# Side-chain swaps in a nanobody designed against a bacterial NUDIX hydrolase

Target, a bacterial NUDIX hydrolase: MHAQPKLTVDAVVFDGEDRLLLIKRKSAPFKGYYALPGGFVEVGETVEQAACRELMEETGVTAKKPQLVGIYSAPGRDPRGHVVSIAFLMELTKATAKAGDDAAAAEFVTDWRSKQLAFDHNKIVSDAVALRRERRK

Starting nanobody, numbered sequentially along the chain: EVKLVESGGGLVQPGGSLRLSCAASGSTFRIRYAGWYRQTPGKQRDLVADINTDGRTYYGDSVKGRFTISRDNTKNTVYLQMNSLKPEDTAVYYCYGQINWDELYWGQGTQVTVSS

Structure prediction before any mutation:
């Protein structure tokens, strides 16, 4: 049996005030850093389903129309091991004002452009912004 | 091109000490978040320690109290002081770091062998 990369997803969600939904990591690696909501794809779901599920679980936020930003597959991008992420830009449908946001340490961050994010998430956000601009044209 | 270069590994007896260094070479890039992982053949890699840009640290349970991670921003270098070494600490130690908010960069590894 050969070792295999693990598959994850990350969600990029902006609200109507150009704020970016981020979480704060509670564990190493990158403890205390902002990161995109995301997690492992489970057996039996699509990557789009995983993105929606992880978004809801971590932030209480719902979103739709996952749009592929890219596949982030550098072997060293996650210090825990070989992890591939498929990132999606998603449209906010409901910003829950409930304990979910507080419990997940999730917030819509205004000054996200000035935040050092975990892993390669600054690159993911940069790519998502470029995709978002093309769609508005 | 940015490279991370580890040094300080070697052979040491149980109970001994080693200090590993990790430096970014060939650039003005700043190491931000940094850490050490270790790899033993046949086992999953093991988070040893990391250090945030602001100096806060985390240690794996198996090394807590024996190892100390630190940084010298003027030399753009991260250190791992390893005390009270045990045979189970034998591994290749890899430095990694986030450079200028970009992707993680990794060193080539340095062997630490703890053996009588």
């Amino acid at each position: 049996m050969h070792a295999q990369p693990k598959l994850t997803v990350d969600a990029v969600v902006f609200d109507g005030e150009d704020r970016l939904l981020l979480i704060k990591r509670k564990s190493a690696p990158f403890k205390g850093y902002y990161a995109l909501p995301g997690g492992f794809v489970e057996v039996g779901e699509t990557v789009e389903q995983a993105a929606c599920r992880e978004l809801m679980e971590e932030t209480g936020v719902t979103a739709k129309k996952p749009q592929l930003v890219g596949i982030y597959s550098a072997p060293g991008r996650d210090p825990r091991g070989h992890v591939v992420s498929i990132a999606f830009l998603m449209e906010l449908t409901k910003a829950t004002a409930k304990a979910g946001d507080d419990a997940a340490a999730a917030e819509f961050v205004t000054d996200w452009r000035s935040k050092q994010l975990a892993f390669d998430h600054n690159k993911i956000v940069s790519d998502a912004v470029a995709l978002r601009r093309e769609r508005r044209k | 091109e940015v490279k991370l270069v580890e040094s300080g590994g070697g052979l040491v007896q149980p109970g001994g000490s080693l200090r590993l260094s990790c430096a970014a070479s060939g650039s003005t890039f700043r190491i931000r978040y940094a850490g050490w992982y270790r790899q033993t053949p046949g086992k999953q890699r093991d988070l040893v320690a990391d250090i945030n840009t602001d100096g806060r640290t985390y240690y794996g349970d198996s090394v807590k109290g024996r190892f100390t991670i630190s940084r010298d921003n003027t030399k753009n270098t991260v250190y791992l002081q390893m005390n009270s070494l045990k045979p189970e600490d034998t591994a290749v130690y890899y430095c990694y770091g986030q450079i200028n908010w970009d992707e993680l960069y990794w060193g080539q590894g340095t062997q630490v062998t703890v053996s009588s």

Structures and outcomes alike were computed, so each verdict came from a prediction rather than an assay.

Round 1. Arg30→Leu + Trp101→Met appeared beneficial to predicted binding. In CDR3, Trp101 had lain against target Ser114 and Gln116, hydrogen-bonding to the latter, whereas the flexible methionine reached Lys115, Gln116 and Asn122. Binder Arg45 lost contact with target Arg80. Position 30 had no stable partner before or after, although the paired swaps left the credit unresolved. This variant became the template, the best design so far and the basis for further swaps.

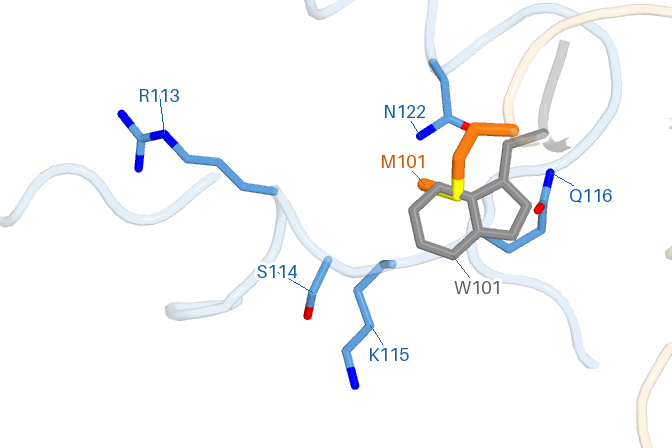
Trp101→Met near target Ser114, Lys115, Gln116 and Asn122, with the old side chain gray, the new one orange and target residues blue. Here and below, any dashes link polar atoms that lie close in one sampled model; the text counts only contacts that most of the models share.

Round 2. With Tyr33→His + Asn52→Arg, predicted affinity decreased sharply, and the template was kept. His33 still touched target Phe30 and Tyr33, adding a hydrogen bond to that tyrosine, and Arg52 also stayed against it. Although binder Arg45 and Leu104 gained contacts with target Pro79, binder Thr53 lost its hydrogen bonds to target Tyr33, and binder Tyr96 left Phe30. The smaller ring, the long charged chain or both may have disturbed the fit around this aromatic patch.

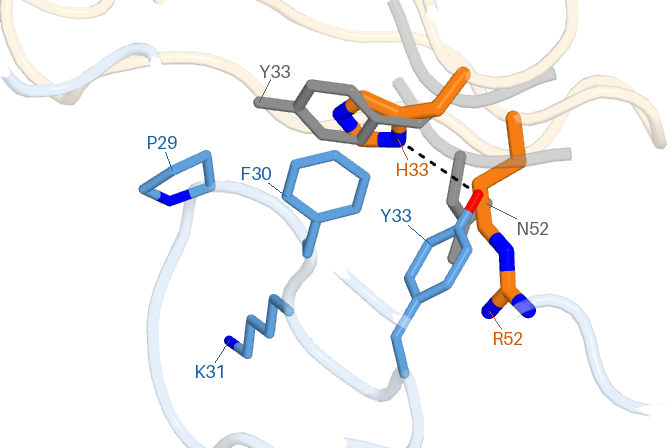
Tyr33→His + Asn52→Arg beside target Pro29, Phe30, Lys31 and Tyr33.

Round 3. Leu104→Ile came out ahead of the template in the predictions and was carried forward. Both side chains at this CDR3 position met target Arg77, Phe119 and Asp120, so the contacts did not explain the gain. Isoleucine branches closer to the backbone and may have fitted the site better.

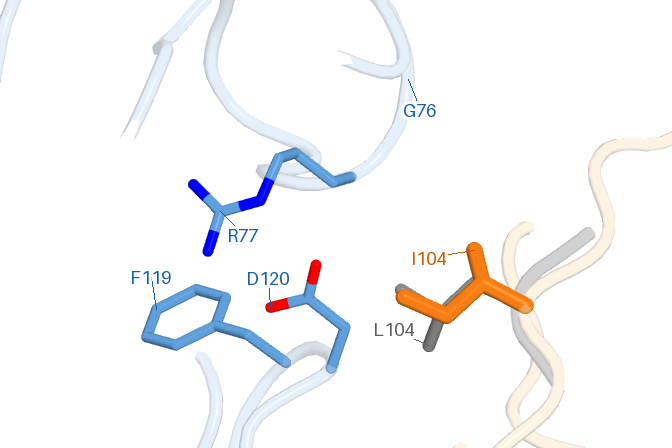
Leu104→Ile among target Gly76, Arg77, Phe119 and Asp120.

Round 4. Thr53→Ile + Gln98→Leu made the nanobody a tighter binder as modelled, and both swaps entered the template. In CDR2, Ile53 only grazed target Tyr33, which now hydrogen-bonded to the binder backbone at Arg32 instead of position 53. In CDR3, Leu98 stayed against target Phe30 but gave up glutamine's hydrogen bonds to target Gln116 and the Leu117 and Phe119 backbone. Binder Ile104 also left Phe119. A nonpolar neighbour for Phe30 may have outweighed these losses, but neither swap was tried alone.

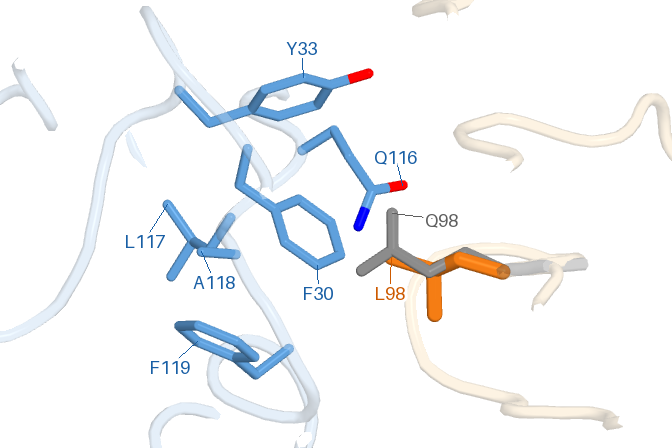
Gln98→Leu with target Phe30, Gln116, Leu117 and Phe119.

Round 5. The Tyr96→Phe variant was expected to bind about as well as the template and was not adopted. This CDR3 ring still rested on target Phe30 and Pro79, while removal of the hydroxyl cost a hydrogen bond to the target Arg77 backbone. The ring therefore seemed to matter more than the bond.

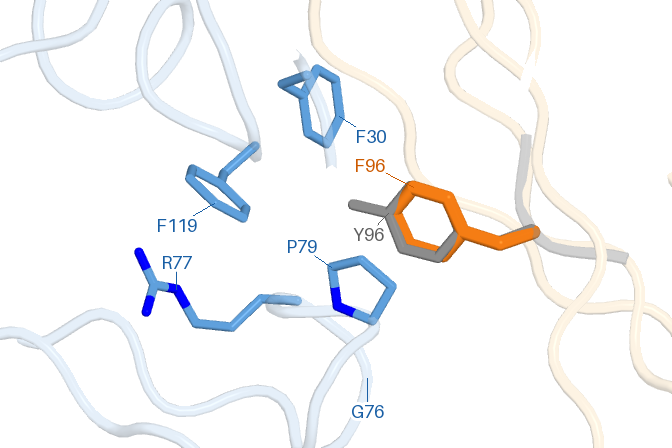
Tyr96→Phe near target Phe30, Arg77 and Pro79.

Round 6. Arg32→Lys + Tyr33→Phe, both in CDR1, was predicted to reduce affinity relative to the template and was dropped. Lys32 kept its backbone bond to target Tyr33 and still touched target Gln116, but no longer hydrogen-bonded to it. Phe33 retained its aromatic partners and added target Pro29. Binder Asp50 lost its bond to the target Phe30 backbone. The lost bonds may have counted for more than the new contacts, which also joined binder Asn52 and Ile104 to target Lys31 and Phe119, respectively.

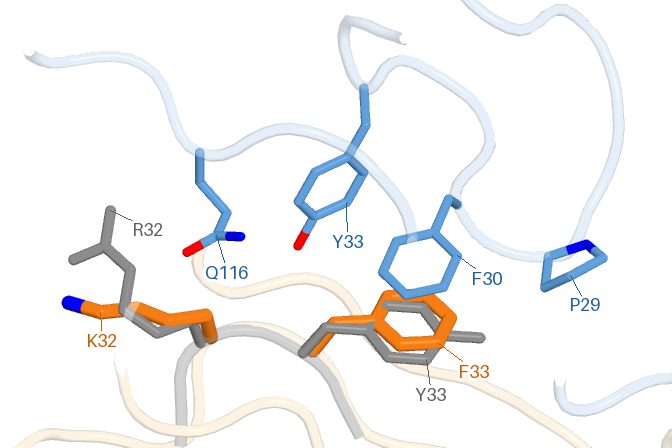
Arg32→Lys + Tyr33→Phe beside target Pro29, Phe30, Tyr33 and Gln116.

Round 7. Asp50→Ala appeared highly detrimental to predicted binding, and the template stood. The CDR2 aspartate had hydrogen-bonded to the target Phe30 backbone, which a methyl side chain cannot do. The variant could not be placed reliably on the target, suggesting that this bond helped to anchor the interface.

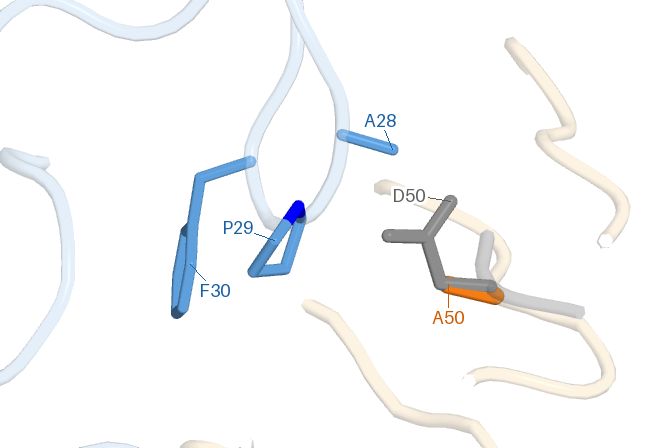
Asp50→Ala laid onto the template's pose, near target Ala28, Pro29 and Phe30.

Round 8. With Tyr33→Phe + Tyr96→Arg, computed affinity fell steeply, and neither swap was kept. Binder Tyr33 had contacted target Phe30 and Tyr33, while Tyr96 had bridged target Phe30 and Pro79. No dependable arrangement of the complex emerged, so the new contacts were unknown. A charge replacing a ring at that nonpolar site was a plausible cause, though not an isolated one.

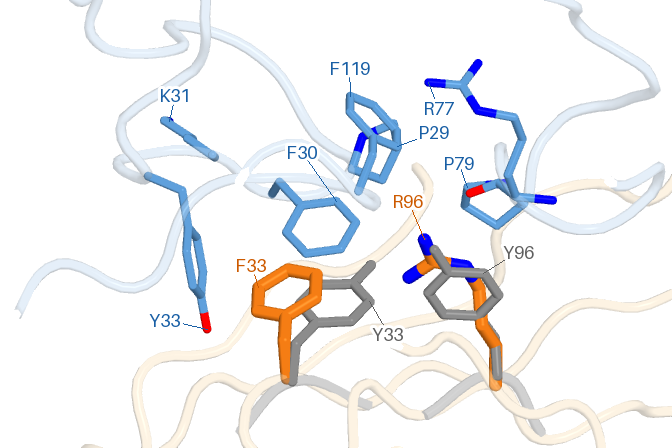
Tyr33→Phe + Tyr96→Arg laid onto the template's pose, with target Phe30, Tyr33, Arg77 and Pro79.

Round 9. Ile53→Leu + Tyr58→Asp came out level with the template in the predictions and was set aside. Leu53, like isoleucine, only brushed target Tyr33, and Asp58 kept tyrosine's contact with target Ala28. Both CDR2 positions seemed tolerant, even of a large change in size and charge at 58.

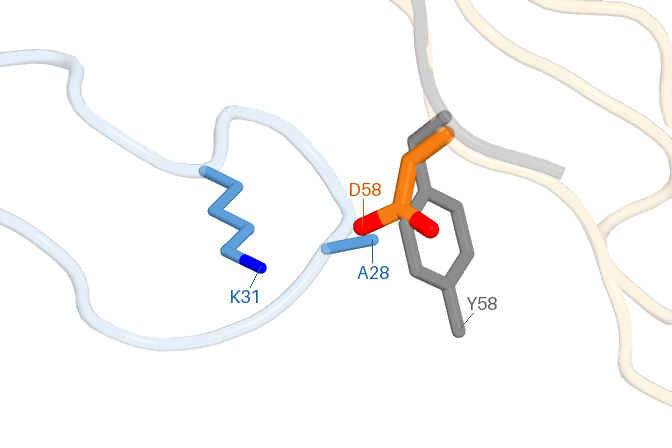
Tyr58→Asp near target Ala28 and Lys31.

Round 10. Asp102→Tyr left modelled binding neither tighter nor looser, so the template was unchanged. The CDR3 aspartate had touched target Asn122 and Lys123, whereas tyrosine met only Asn122. Target Gln116 also lost its hydrogen bond to binder Arg32 and its packing with Met101. An acidic partner for Lys123 was apparently dispensable.

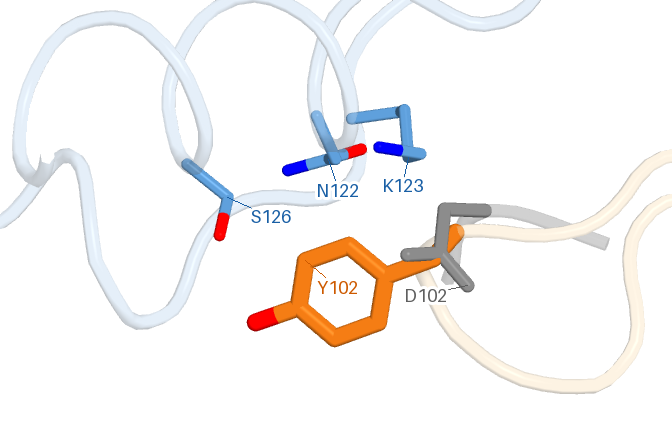
Asp102→Tyr beside target Asn122, Lys123 and Ser126.

Round 11. The Tyr58→Ile + Tyr96→Gly variant was expected to bind far less tightly than the template and was discarded. Position 58 shifted from target Ala28 to Lys31, and Gly96 held none of tyrosine's contacts with target Phe30, Arg77 and Pro79. Binder Arg45 and Asp50 lost their bonds to the target backbone, and Ile104 left target Asp120. Since position 58 had tolerated aspartate, the missing ring at 96 was the likelier cause.

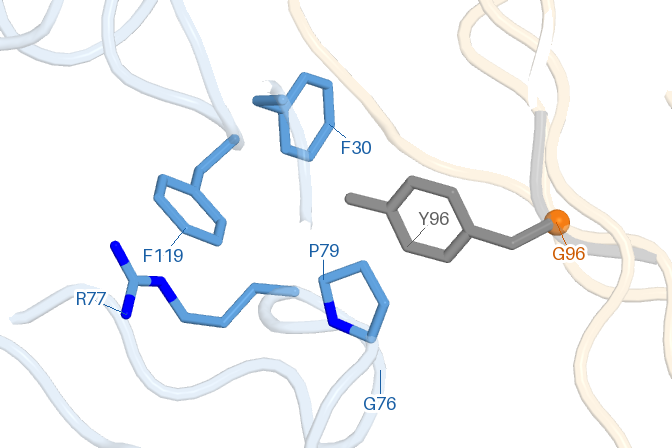
Tyr96→Gly with target Phe30, Arg77 and Pro79.

Round 12. Tyr96→Thr + Leu98→Tyr was predicted to reduce affinity greatly, and the template was retained. Thr96 made no lasting contact, while Tyr98 turned to target Gln116 and hydrogen-bonded to Asn122, so target Phe30 lost both CDR3 partners. Backbone bonds from binder Arg32 and Met101 also disappeared, as did the contact between Asp102 and target Lys123. A ring at 98 seemingly could not stand in for one at 96.

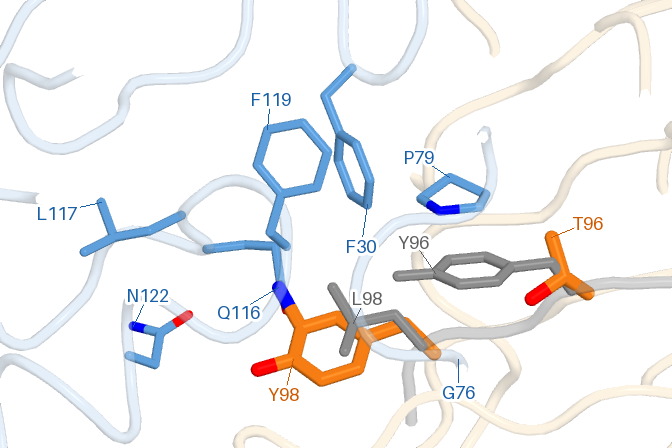
Tyr96→Thr + Leu98→Tyr among target Phe30, Pro79, Gln116 and Asn122.

Round 13. Arg32→Lys + Asp102→Phe appeared inconsequential for predicted binding and was not carried forward. Lys32 again touched target Gln116 without a hydrogen bond, Phe102 kept target Asn122 but not Lys123, and binder Ile104 regained target Phe119. The tolerance of lysine here pointed toward Tyr33→Phe as the costlier swap in round 6.

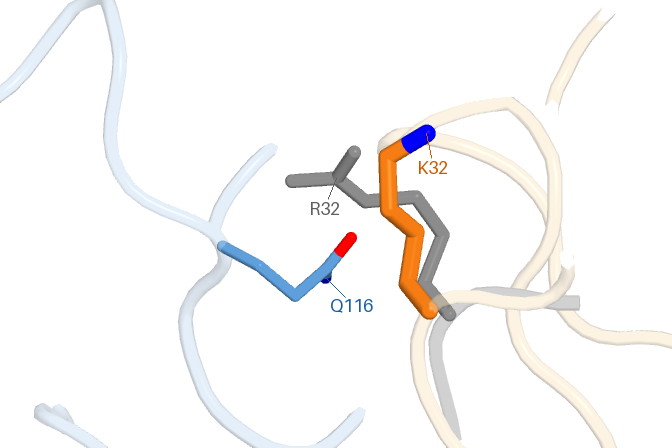
Arg32→Lys beside target Gln116.

Round 14. With Ile53→Arg + Asp102→Glu, predicted affinity stayed about the same, and the template remained. Arg53 scarcely reached target Tyr33, and the longer Glu102 kept target Asn122 and Lys123 while adding a hydrogen bond to Ser126. Binder Arg45 gained contacts with target Arg80, but target Gln116 lost its Arg32 bond and Met101 packing. These changes may have cancelled out or simply mattered little.

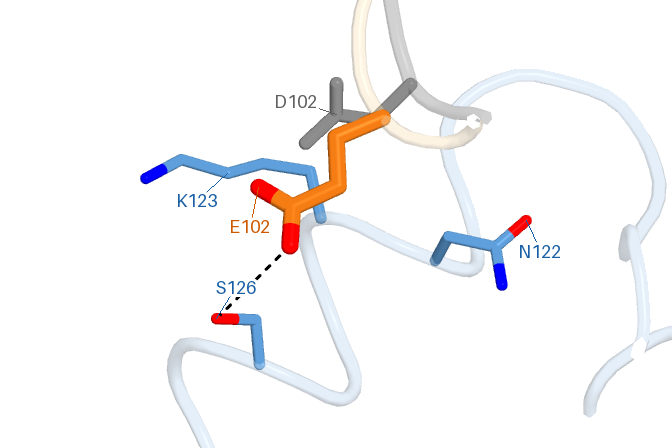
Asp102→Glu near target Asn122, Lys123 and Ser126.

Round 15. Arg32→Lys + Tyr33→Leu came out far behind the template in the predictions and was rejected. Lys32 hydrogen-bonded to target Gln116 but lost its backbone bond to target Tyr33, and Leu33 touched only target Phe30. Binder Asp50 and Tyr96 both lost their hold on Phe30, and Tyr96 its bond to target Arg77, although binder Tyr37 gained target Arg80. Given round 13, loss of the aromatic ring at binder position 33 was the more probable cause.

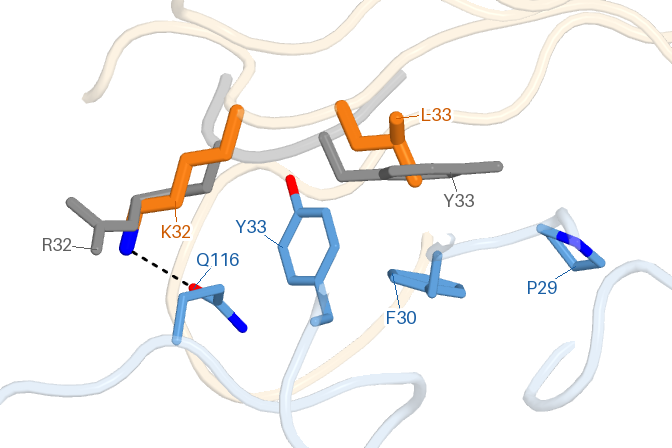
Arg32→Lys + Tyr33→Leu with target Pro29, Phe30, Tyr33 and Gln116.

The best design overall was the template from round 4, carrying Arg30→Leu + Thr53→Ile + Gln98→Leu + Trp101→Met + Leu104→Ile. It was predicted to bind far better than the starting nanobody, with a confidently modelled interface.

Final sequence: EVKLVESGGGLVQPGGSLRLSCAASGSTFLIRYAGWYRQTPGKQRDLVADINIDGRTYYGDSVKGRFTISRDNTKNTVYLQMNSLKPEDTAVYYCYGLINMDEIYWGQGTQVTVSS

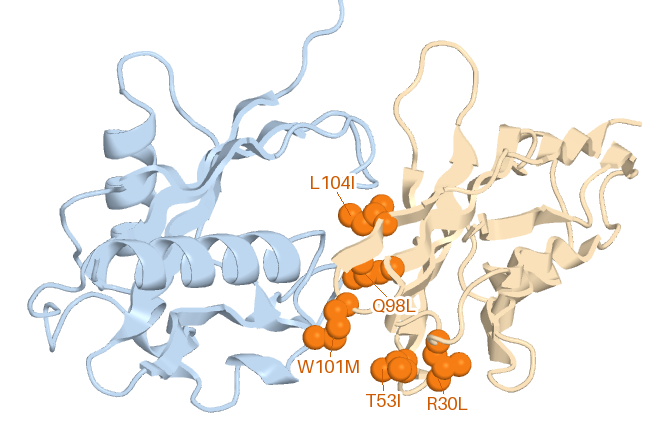
The final complex, with the target pale blue, the binder pale orange and side chains that differ from the start as orange spheres.

The predictions favored a binder that surrounded target Phe30 while holding the loop around Pro79. On the binder, this meant tyrosine at 33, aspartate at 50 to bond with the Phe30 backbone, and tyrosine or phenylalanine at 96. Isoleucine was preferred to leucine at 104, and the nonpolar Leu98 and Met101 each belonged to a favorable pair of swaps. Framework Tyr37, Arg45 and Trp106 contacted the Pro79 loop but were never varied. Binder positions 53, 58 and 102 accepted quite different side chains, and 32 could accept lysine, without further gain. The changes to avoid were alanine at 50 and combinations that replaced Tyr33 or removed the ring at 96, even where new contacts formed elsewhere.